The target was a DUF3263 domain-containing protein from Rothia, with the sequence: MSAAQNASAGHDEPQEESAAGREVAADSLTPLERTVIELEKRRFRYQGSKEQTIQKQLGLSPVAYYQQLNSMLDNPRVVAAEPLLMNRLRRHRDALS

The starting binder was a nanobody (VHH) of 118 residues: EVKLVESGGGLVQPGGSLRLSCAASGFTSIPDYMGWYRQTPGKQRDLVADISTGGSTHYGDSVKGRFTISRDNTKNTVYLQMNSLKPEDTAVYYCAALALDPVPVLYWGQGTQVTVSS

Co-folded model of the target and the binder:
């Protein structure tokens, strides 16, 4: 009761809010954003398999997929939902430029 | 430094043709994909066409049959032949290059204006 109302009300259980905070931010993600995050968390043995999965699940070319991912890396709403993944991917992008 | 330099944009009458070119430099190896996206004010960039190093292509639905993408891997250059142009094709056309190794990075050119108007 208190933890569920705290996620709605914004007080009471701060140590448990890191998981609740991610859950609330994940609820703000579009289906496209959720799928991109899931694909980035998966391991693919071959890049070609990742590209086939992207096409099948999203209907995107590889360029369009990475355009979408790149915009997500700069979006605070998406970063709040998946901070470890987004920050790691952003560091990799920025180190190459 | 990585550079994408577009050329070939301009003003053309409906039914006309243009050929866009984009020369890529500064890559340690040729990009895995190169292509063209277009944008009108207030809208997201839309796929026009892209092409892999092996020649595999993707086209936006509105341009299939009218536009042809090609690439010369020895010159690291991508081309877009645009035929049967319509006013709806008016946009800024951006060259894109995707390098997948060691991690995926997407690069954009500065864009070239294409205007189809009588």
């Amino acid at each position: 009761m208190s933890a569920a109302q705290n996620a709605s009300a914004g007080h009471d259980e701060p140590q448990e809010e890191s998981a609740a905070g991610r859950e609330v931010a994940a609820d703000s993600l579009t289906p496209l954003e959720r799928t991109v995050i899931e694909l980035e968390k998966r391991r693919f043995r071959y890049q070609g398999s990742k590209e086939q999965t992207i096409q099948k699940q999203l209907g995107l070319s590889p360029v369009a997929y990475y355009q979408q991912l790149n915009s997500m890396l700069d979006n605070p709403r998406v970063v709040a939902a998946e901070p470890l993944l987004m920050n790691r991917l952003r560091r990799h992008r920025d180190a190459l430029s | 430094e990585v550079k994408l330099v577009e050329s070939g944009g301009g003003l053309v009458q409906p039914g006309g043709s243009l050929r866009l070119s984009c020369a890529a430099s500064g890559f340690t190896s040729i990009p895995d994909y190169m292509g063209w996206y277009r944008q009108t004010p207030g809208k997201q960039r839309d796929l026009v066409a892209d092409i892999s190093t092996g020649g595999s292509t993707h086209y936006g639905d509105s341009v299939k049959g009218r536009f042809t993408i090609s690439r010369d891997n020895t010159k690291n250059t991508v081309y877009l032949q645009m035929n049967s142009l319509k006013p709806e094709d008016t946009a800024v056309y951006y060259c894109a290059a995707l390098a997948l190794d060691p991690v995926p990075v997407l690069y954009w050119g500065q864009g070239t204006q294409v205007t189809v108007s009588s």

Residues are numbered sequentially along each chain, not by an antibody scheme. All structures and outcomes were computed, and none was tested experimentally.

The site was largely helical. Target Ser61, in a loop, led into a helix bearing Pro62, Val63, Ala64, Tyr66 and Gln67, and this stretch met the binder's framework and all three CDR loops. Binder Tyr33 also hydrogen-bonded to target Glu51, while CDR3 reached target Gln47, His92 and Leu96. Each step was compared with the baseline, the best design up to that point.

The first step, H58F+P104G, replaced binder His58 in CDR2, which rested against target Ser61, and Pro104 in CDR3, which lay on target Tyr66. The result was expected to be a weaker binder than the starting design. It could not be placed reliably on the target, and the effects of the two substitutions could not be separated.

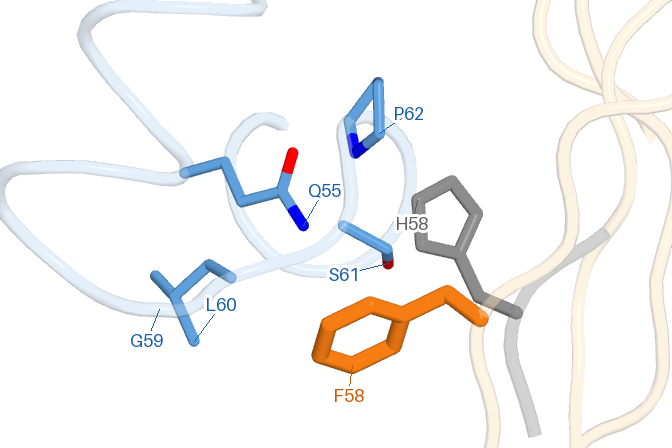
H58F is shown near target Ser61 and Pro62, with the old side chain in gray, the new one in orange and target residues in blue. Throughout, dashed lines are the polar contacts of just the one model drawn; the text follows the consensus of the predictions, so the two can differ.

Next, H58Y alone put a tyrosine in place of the histidine beside target Ser61. The modelled interface deteriorated, and the starting design remained the baseline. No dependable binding geometry emerged, so there were no contacts to explain the loss.

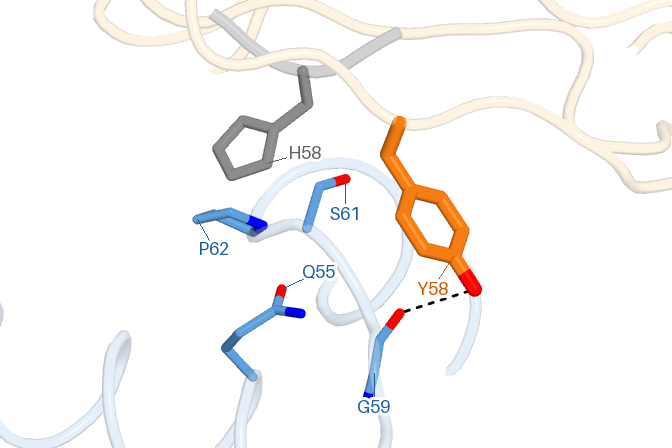
H58Y is shown with target Gln55, Gly59, Ser61 and Pro62.

L106R exchanged a CDR3 leucine that touched target Gln67 for arginine. This variant was expected to be a much weaker binder. Its position on the target was uncertain, but a long, charged side chain may be hard to accommodate near the nonpolar surfaces of target Val63 and Tyr66.

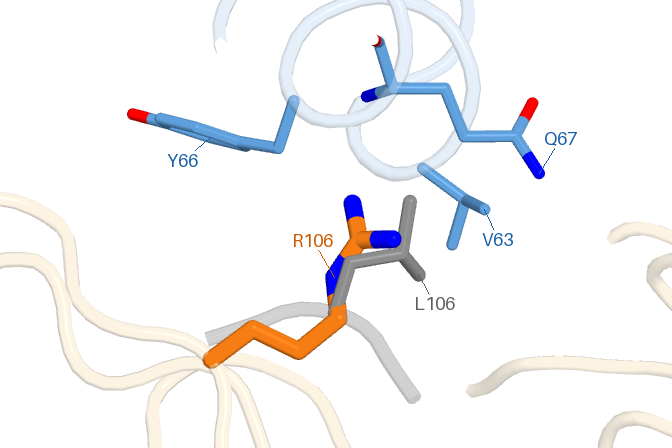
L106R is shown beside target Val63, Tyr66 and Gln67.

L100Y altered another CDR3 leucine, which sat against target Gln47 and Tyr66. The modelled interface improved greatly, and the variant became the baseline. Tyr100 kept both contacts and also reached target Glu51, packing against it and forming a hydrogen bond, while binder Leu106 gained contact with target Tyr66. Tyrosine probably suited this position because its ring preserved the packing while carrying a hydroxyl out to the carboxylate.

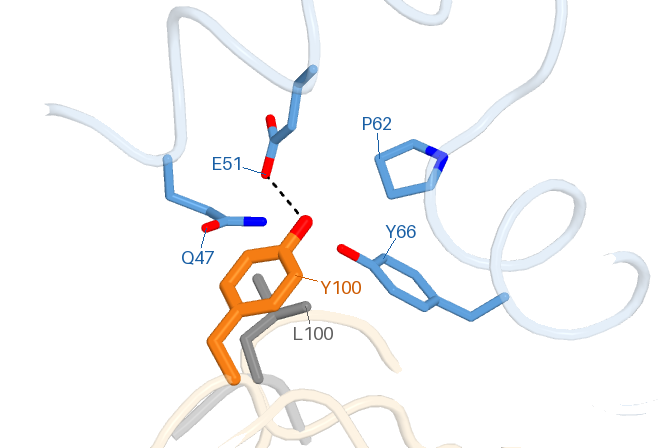
L100Y is shown among target Gln47, Glu51, Pro62 and Tyr66.

P104G+V105I then changed two neighbours in CDR3: Pro104, on target Tyr66, and Val105, which in this baseline touched target Arg93 and Leu96. Predicted binding was far weaker, and the pair was discarded. No reliable complex was obtained. Glycine may have loosened a loop that proline had restrained, although a contribution from the bulkier isoleucine could not be excluded.

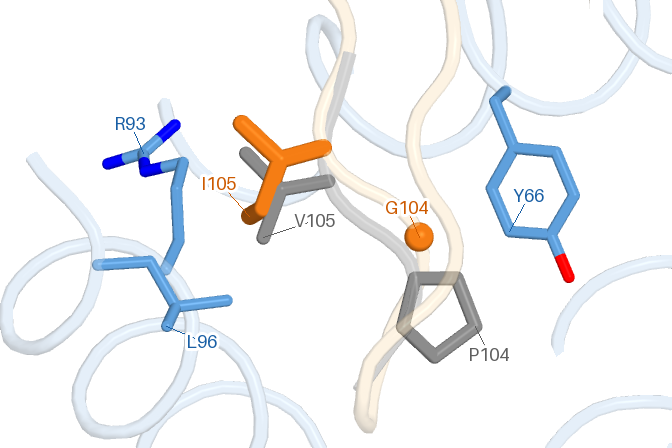
P104G+V105I is shown with target Tyr66, Arg93 and Leu96.

The following step, D50E+D101S, replaced two binder aspartates. Asp50 in CDR2 hydrogen-bonded to target Ser61 and touched Val63, whereas Asp101 in CDR3 had no lasting contact with the target. The variant was expected to be a stronger binder, and both substitutions were carried forward. Glu50 retained the old interactions, packed against Ser61 and added a hydrogen bond to the Val63 backbone. Ser101 also lacked a steady partner, and binder Tyr33 lost contact with target Val63. The longer reach of glutamate was a plausible source of the gain, but neither substitution was tested alone.

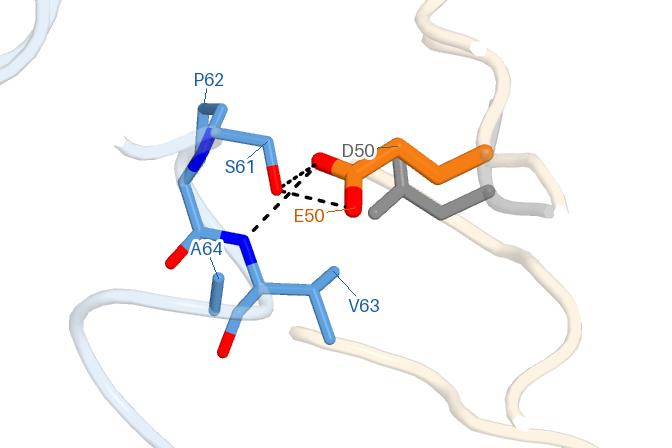
D50E is shown against target Ser61, Pro62, Val63 and Ala64.

Y100L restored the original leucine in place of binder Tyr100, which touched target Gln47, Glu51 and Tyr66. The modelled interface deteriorated sharply. Leucine still met Gln47 and Tyr66 but neither packed against Glu51 nor bonded to it, suggesting that much of the tyrosine's value lay in reaching that glutamate.

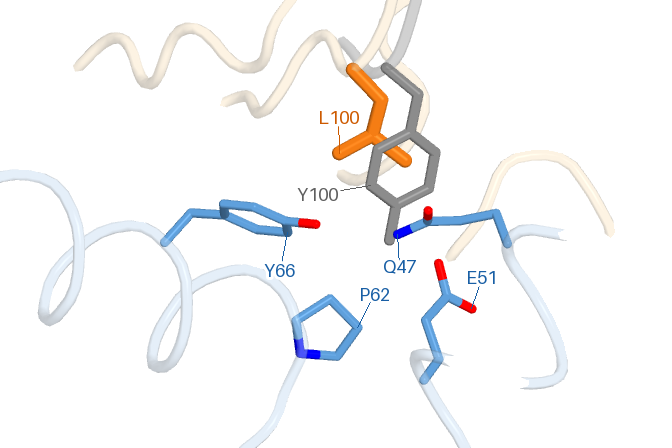
Y100L is shown with target Gln47, Glu51, Pro62 and Tyr66.

P104G, now made on its own, removed the binder's proline ring from target Tyr66. A much weaker binder was predicted. Gly104 only grazed Tyr66, and binder Pro102 and Val103 both lost contact with target Leu96. Because the losses spread to neighbouring residues, the proline probably shaped CDR3 as well as supplying a packing surface.

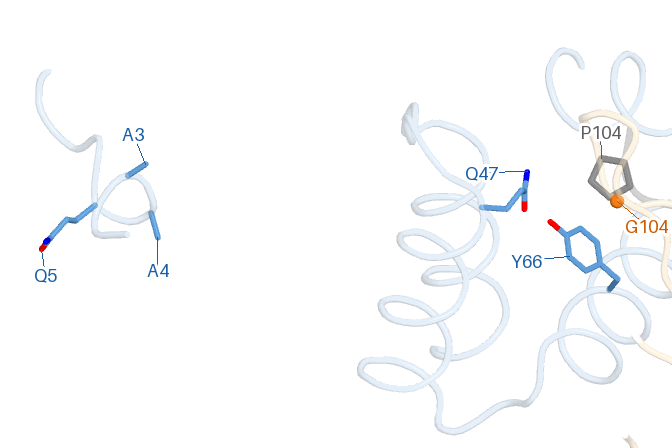
P104G is shown with target Gln47, Tyr66 and the N-terminal residues Ala3 to Gln5.

Y100A trimmed to a methyl group the binder side chain that lay on target Gln47 and Tyr66 and bonded to Glu51. The variant was expected to bind far more weakly than the baseline. Its placement was unresolved, although alanine presumably could supply neither the packing nor the hydrogen bond.

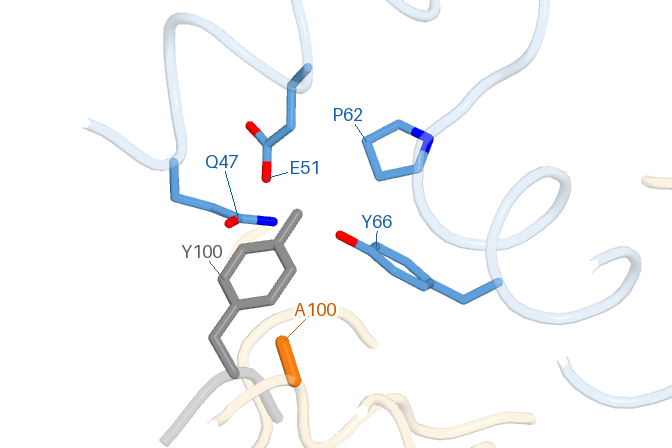
Y100A is shown near target Gln47, Glu51, Pro62 and Tyr66.

With L106G, the binder gave up a side chain that at this stage contacted target Val63 and Gln67. A large deterioration of the modelled interface followed. Gly106 made only glancing contact with target Gln67 and Asn70, and the return of binder Tyr33 to target Val63 did not compensate. The leucine's nonpolar bulk appeared to be needed to cover this face of the helix.

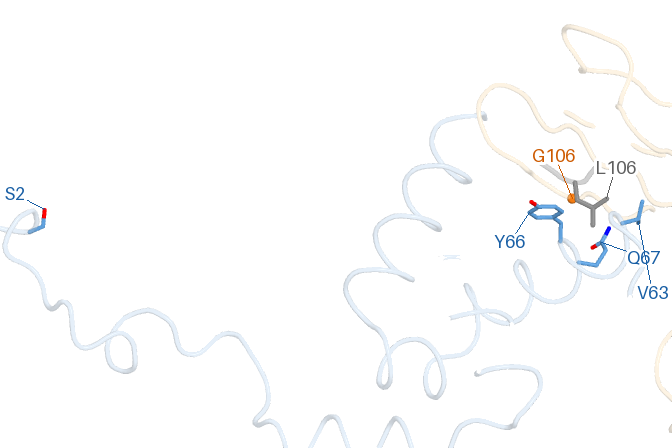
L106G is shown beside target Val63, Tyr66 and Gln67.

H58Y was then applied to the baseline carrying D50E+L100Y+D101S, in which binder His58 still leaned on target Ser61. The modelled interface improved, and this design became the new baseline. Tyr58 covered target Pro62 as well as Ser61, and the backbone of binder Arg45, in the framework, gained a hydrogen bond to target Gln67. Aromatic rings often pack well against proline, which may account for the gain. Since the same substitution had been unfavourable in the starting design, its benefit seemed to depend on the intervening changes, perhaps because they had settled the binder on the site.

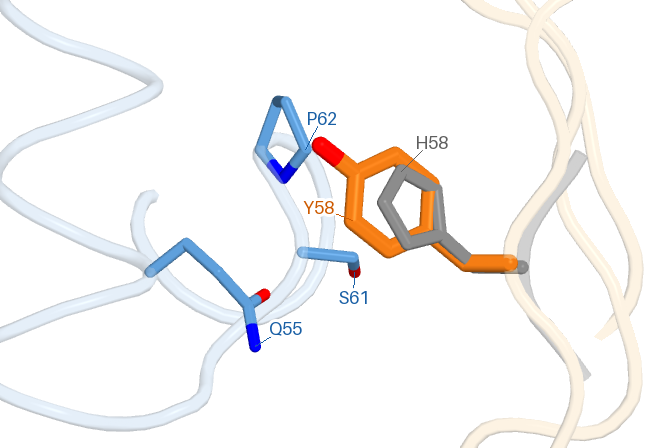
H58Y is shown next to target Gln55, Ser61 and Pro62.

P104Y introduced an aromatic side chain where the binder's proline met target Tyr66. This design was expected to be a much weaker binder. Tyr104 touched both Tyr66 and Gln47 of the target, but binder Tyr100 lost its contact with Gln47 and its hydrogen bond to Glu51. The bond from binder Arg45 to target Gln67 also disappeared. The new ring seemed to have gained its contact by displacing a more valuable neighbour.

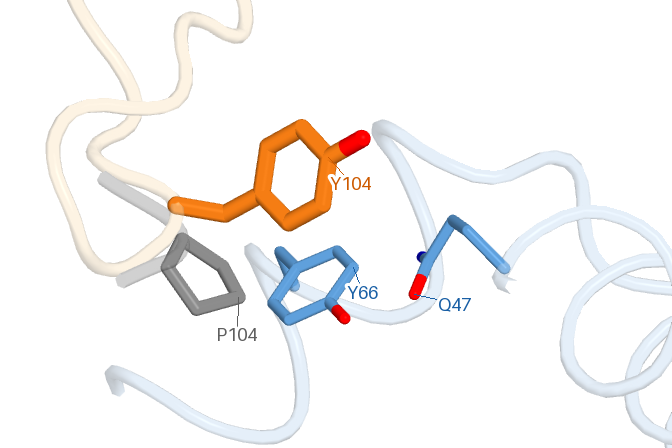
P104Y is shown with target Gln47 and Tyr66.

L98I substituted an isomer for the CDR3 leucine nestled against target Pro62, Val63 and Tyr66. The modelled interface deteriorated markedly, and no trustworthy arrangement of the two proteins was found. Isoleucine branches closer to the backbone, so the position may have required leucine's shape as well as its hydrophobicity.

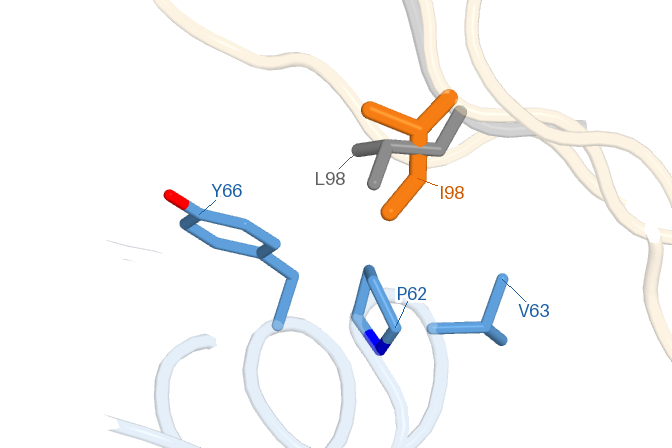
L98I is shown among target Pro62, Val63 and Tyr66.

Y100R placed a positive charge where binder Tyr100 bonded to target Glu51 and lay against Gln47 and Tyr66. Binding was predicted to be far weaker. Arginine could in principle pair with glutamate, but the complex was too uncertain to show any such salt bridge. A flexible, charged chain was probably a poor replacement for a rigid ring tipped with a hydroxyl.

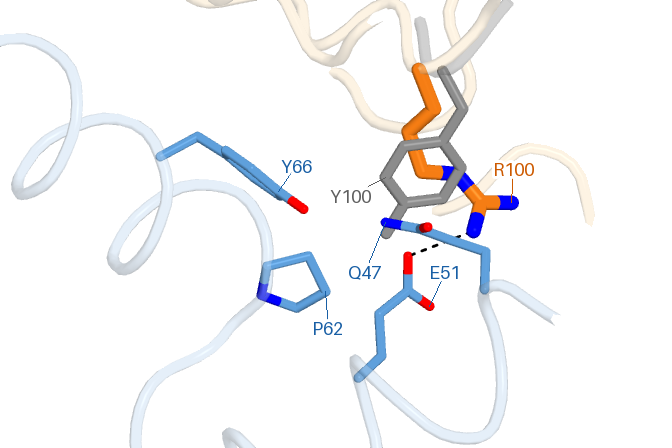
Y100R is shown alongside target Gln47, Glu51, Pro62 and Tyr66.

P104G was made again, this time in the baseline containing Tyr58, where the proline still rested on target Tyr66. The variant was expected to be a weaker binder, though by a smaller margin than in the previous baseline. Gly104 scarcely reached Tyr66, and binder Val103 lost target Leu96. The backbone of binder Pro102 gained a hydrogen bond to target Gln47, which may have offset part of the cost.

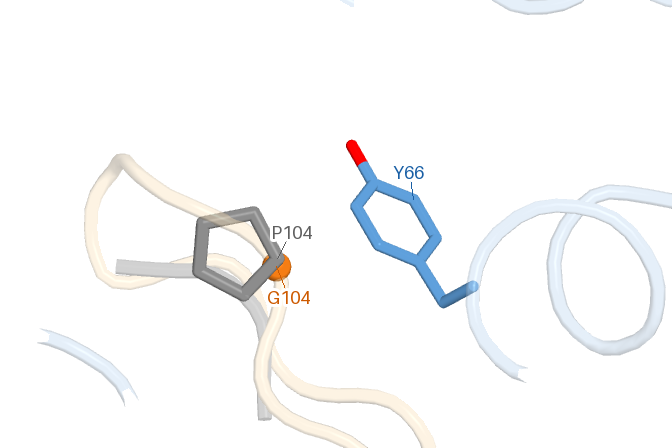
P104G is shown beside target Tyr66.

E50I put a nonpolar residue in place of binder Glu50, which touched target Val63 and hydrogen-bonded to its backbone and to Ser61. The modelled interface deteriorated severely. Ile50 kept the Val63 contact but made neither hydrogen bond, and a new contact between binder Val103 and target His92 did not make up the difference. Both acidic residues had bonded to Ser61 from this position, so its main role was probably to accept hydrogen bonds at the start of the helix.

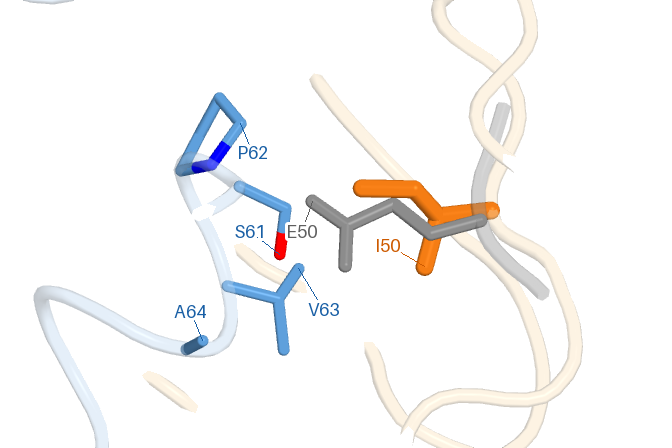
E50I is shown against target Ser61, Pro62, Val63 and Ala64.

The best design overall carried D50E+H58Y+L100Y+D101S. Its interface was predicted with confidence, and it was expected to be a much stronger binder than the starting nanobody. Its sequence was: EVKLVESGGGLVQPGGSLRLSCAASGFTSIPDYMGWYRQTPGKQRDLVAEISTGGSTYYGDSVKGRFTISRDNTKNTVYLQMNSLKPEDTAVYYCAALAYSPVPVLYWGQGTQVTVSS

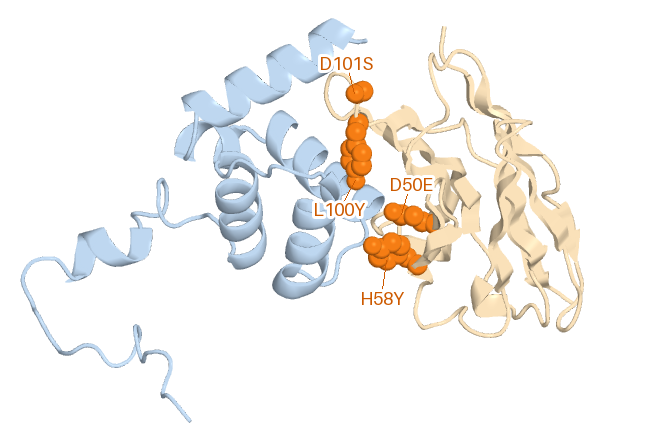
The final complex is shown with the target in pale blue, the binder in pale orange and the side chains of D50E+H58Y+L100Y+D101S as orange spheres.

Taken together, the predictions favoured a binder that covered the target helix from Pro62 to Gln67 with well-fitted nonpolar side chains and surrounded them with hydrogen bonds. The packing came from binder leucines at 98 and 106 and a proline at 104, which probably also held CDR3 against target Leu96. The clearest gain came from tyrosine at 100, whose ring and hydroxyl linked target Gln47, Tyr66 and Glu51. Position 50 favoured a hydrogen-bond acceptor near target Ser61, with glutamate also reaching the Val63 backbone, while tyrosine at 58 helped only once the other substitutions were present. Binder Tyr33, Tyr37 and Trp108 contacted the target in both the starting and final designs but were never varied.

The predictions disfavoured glycine at 104 or 106, tyrosine at 104, isoleucine at 50 or 98, arginine at 100 or 106, and smaller nonpolar residues at 100. Against this target, the favoured side chains were those that added an interaction while leaving the central packing and hydrogen bonds in place.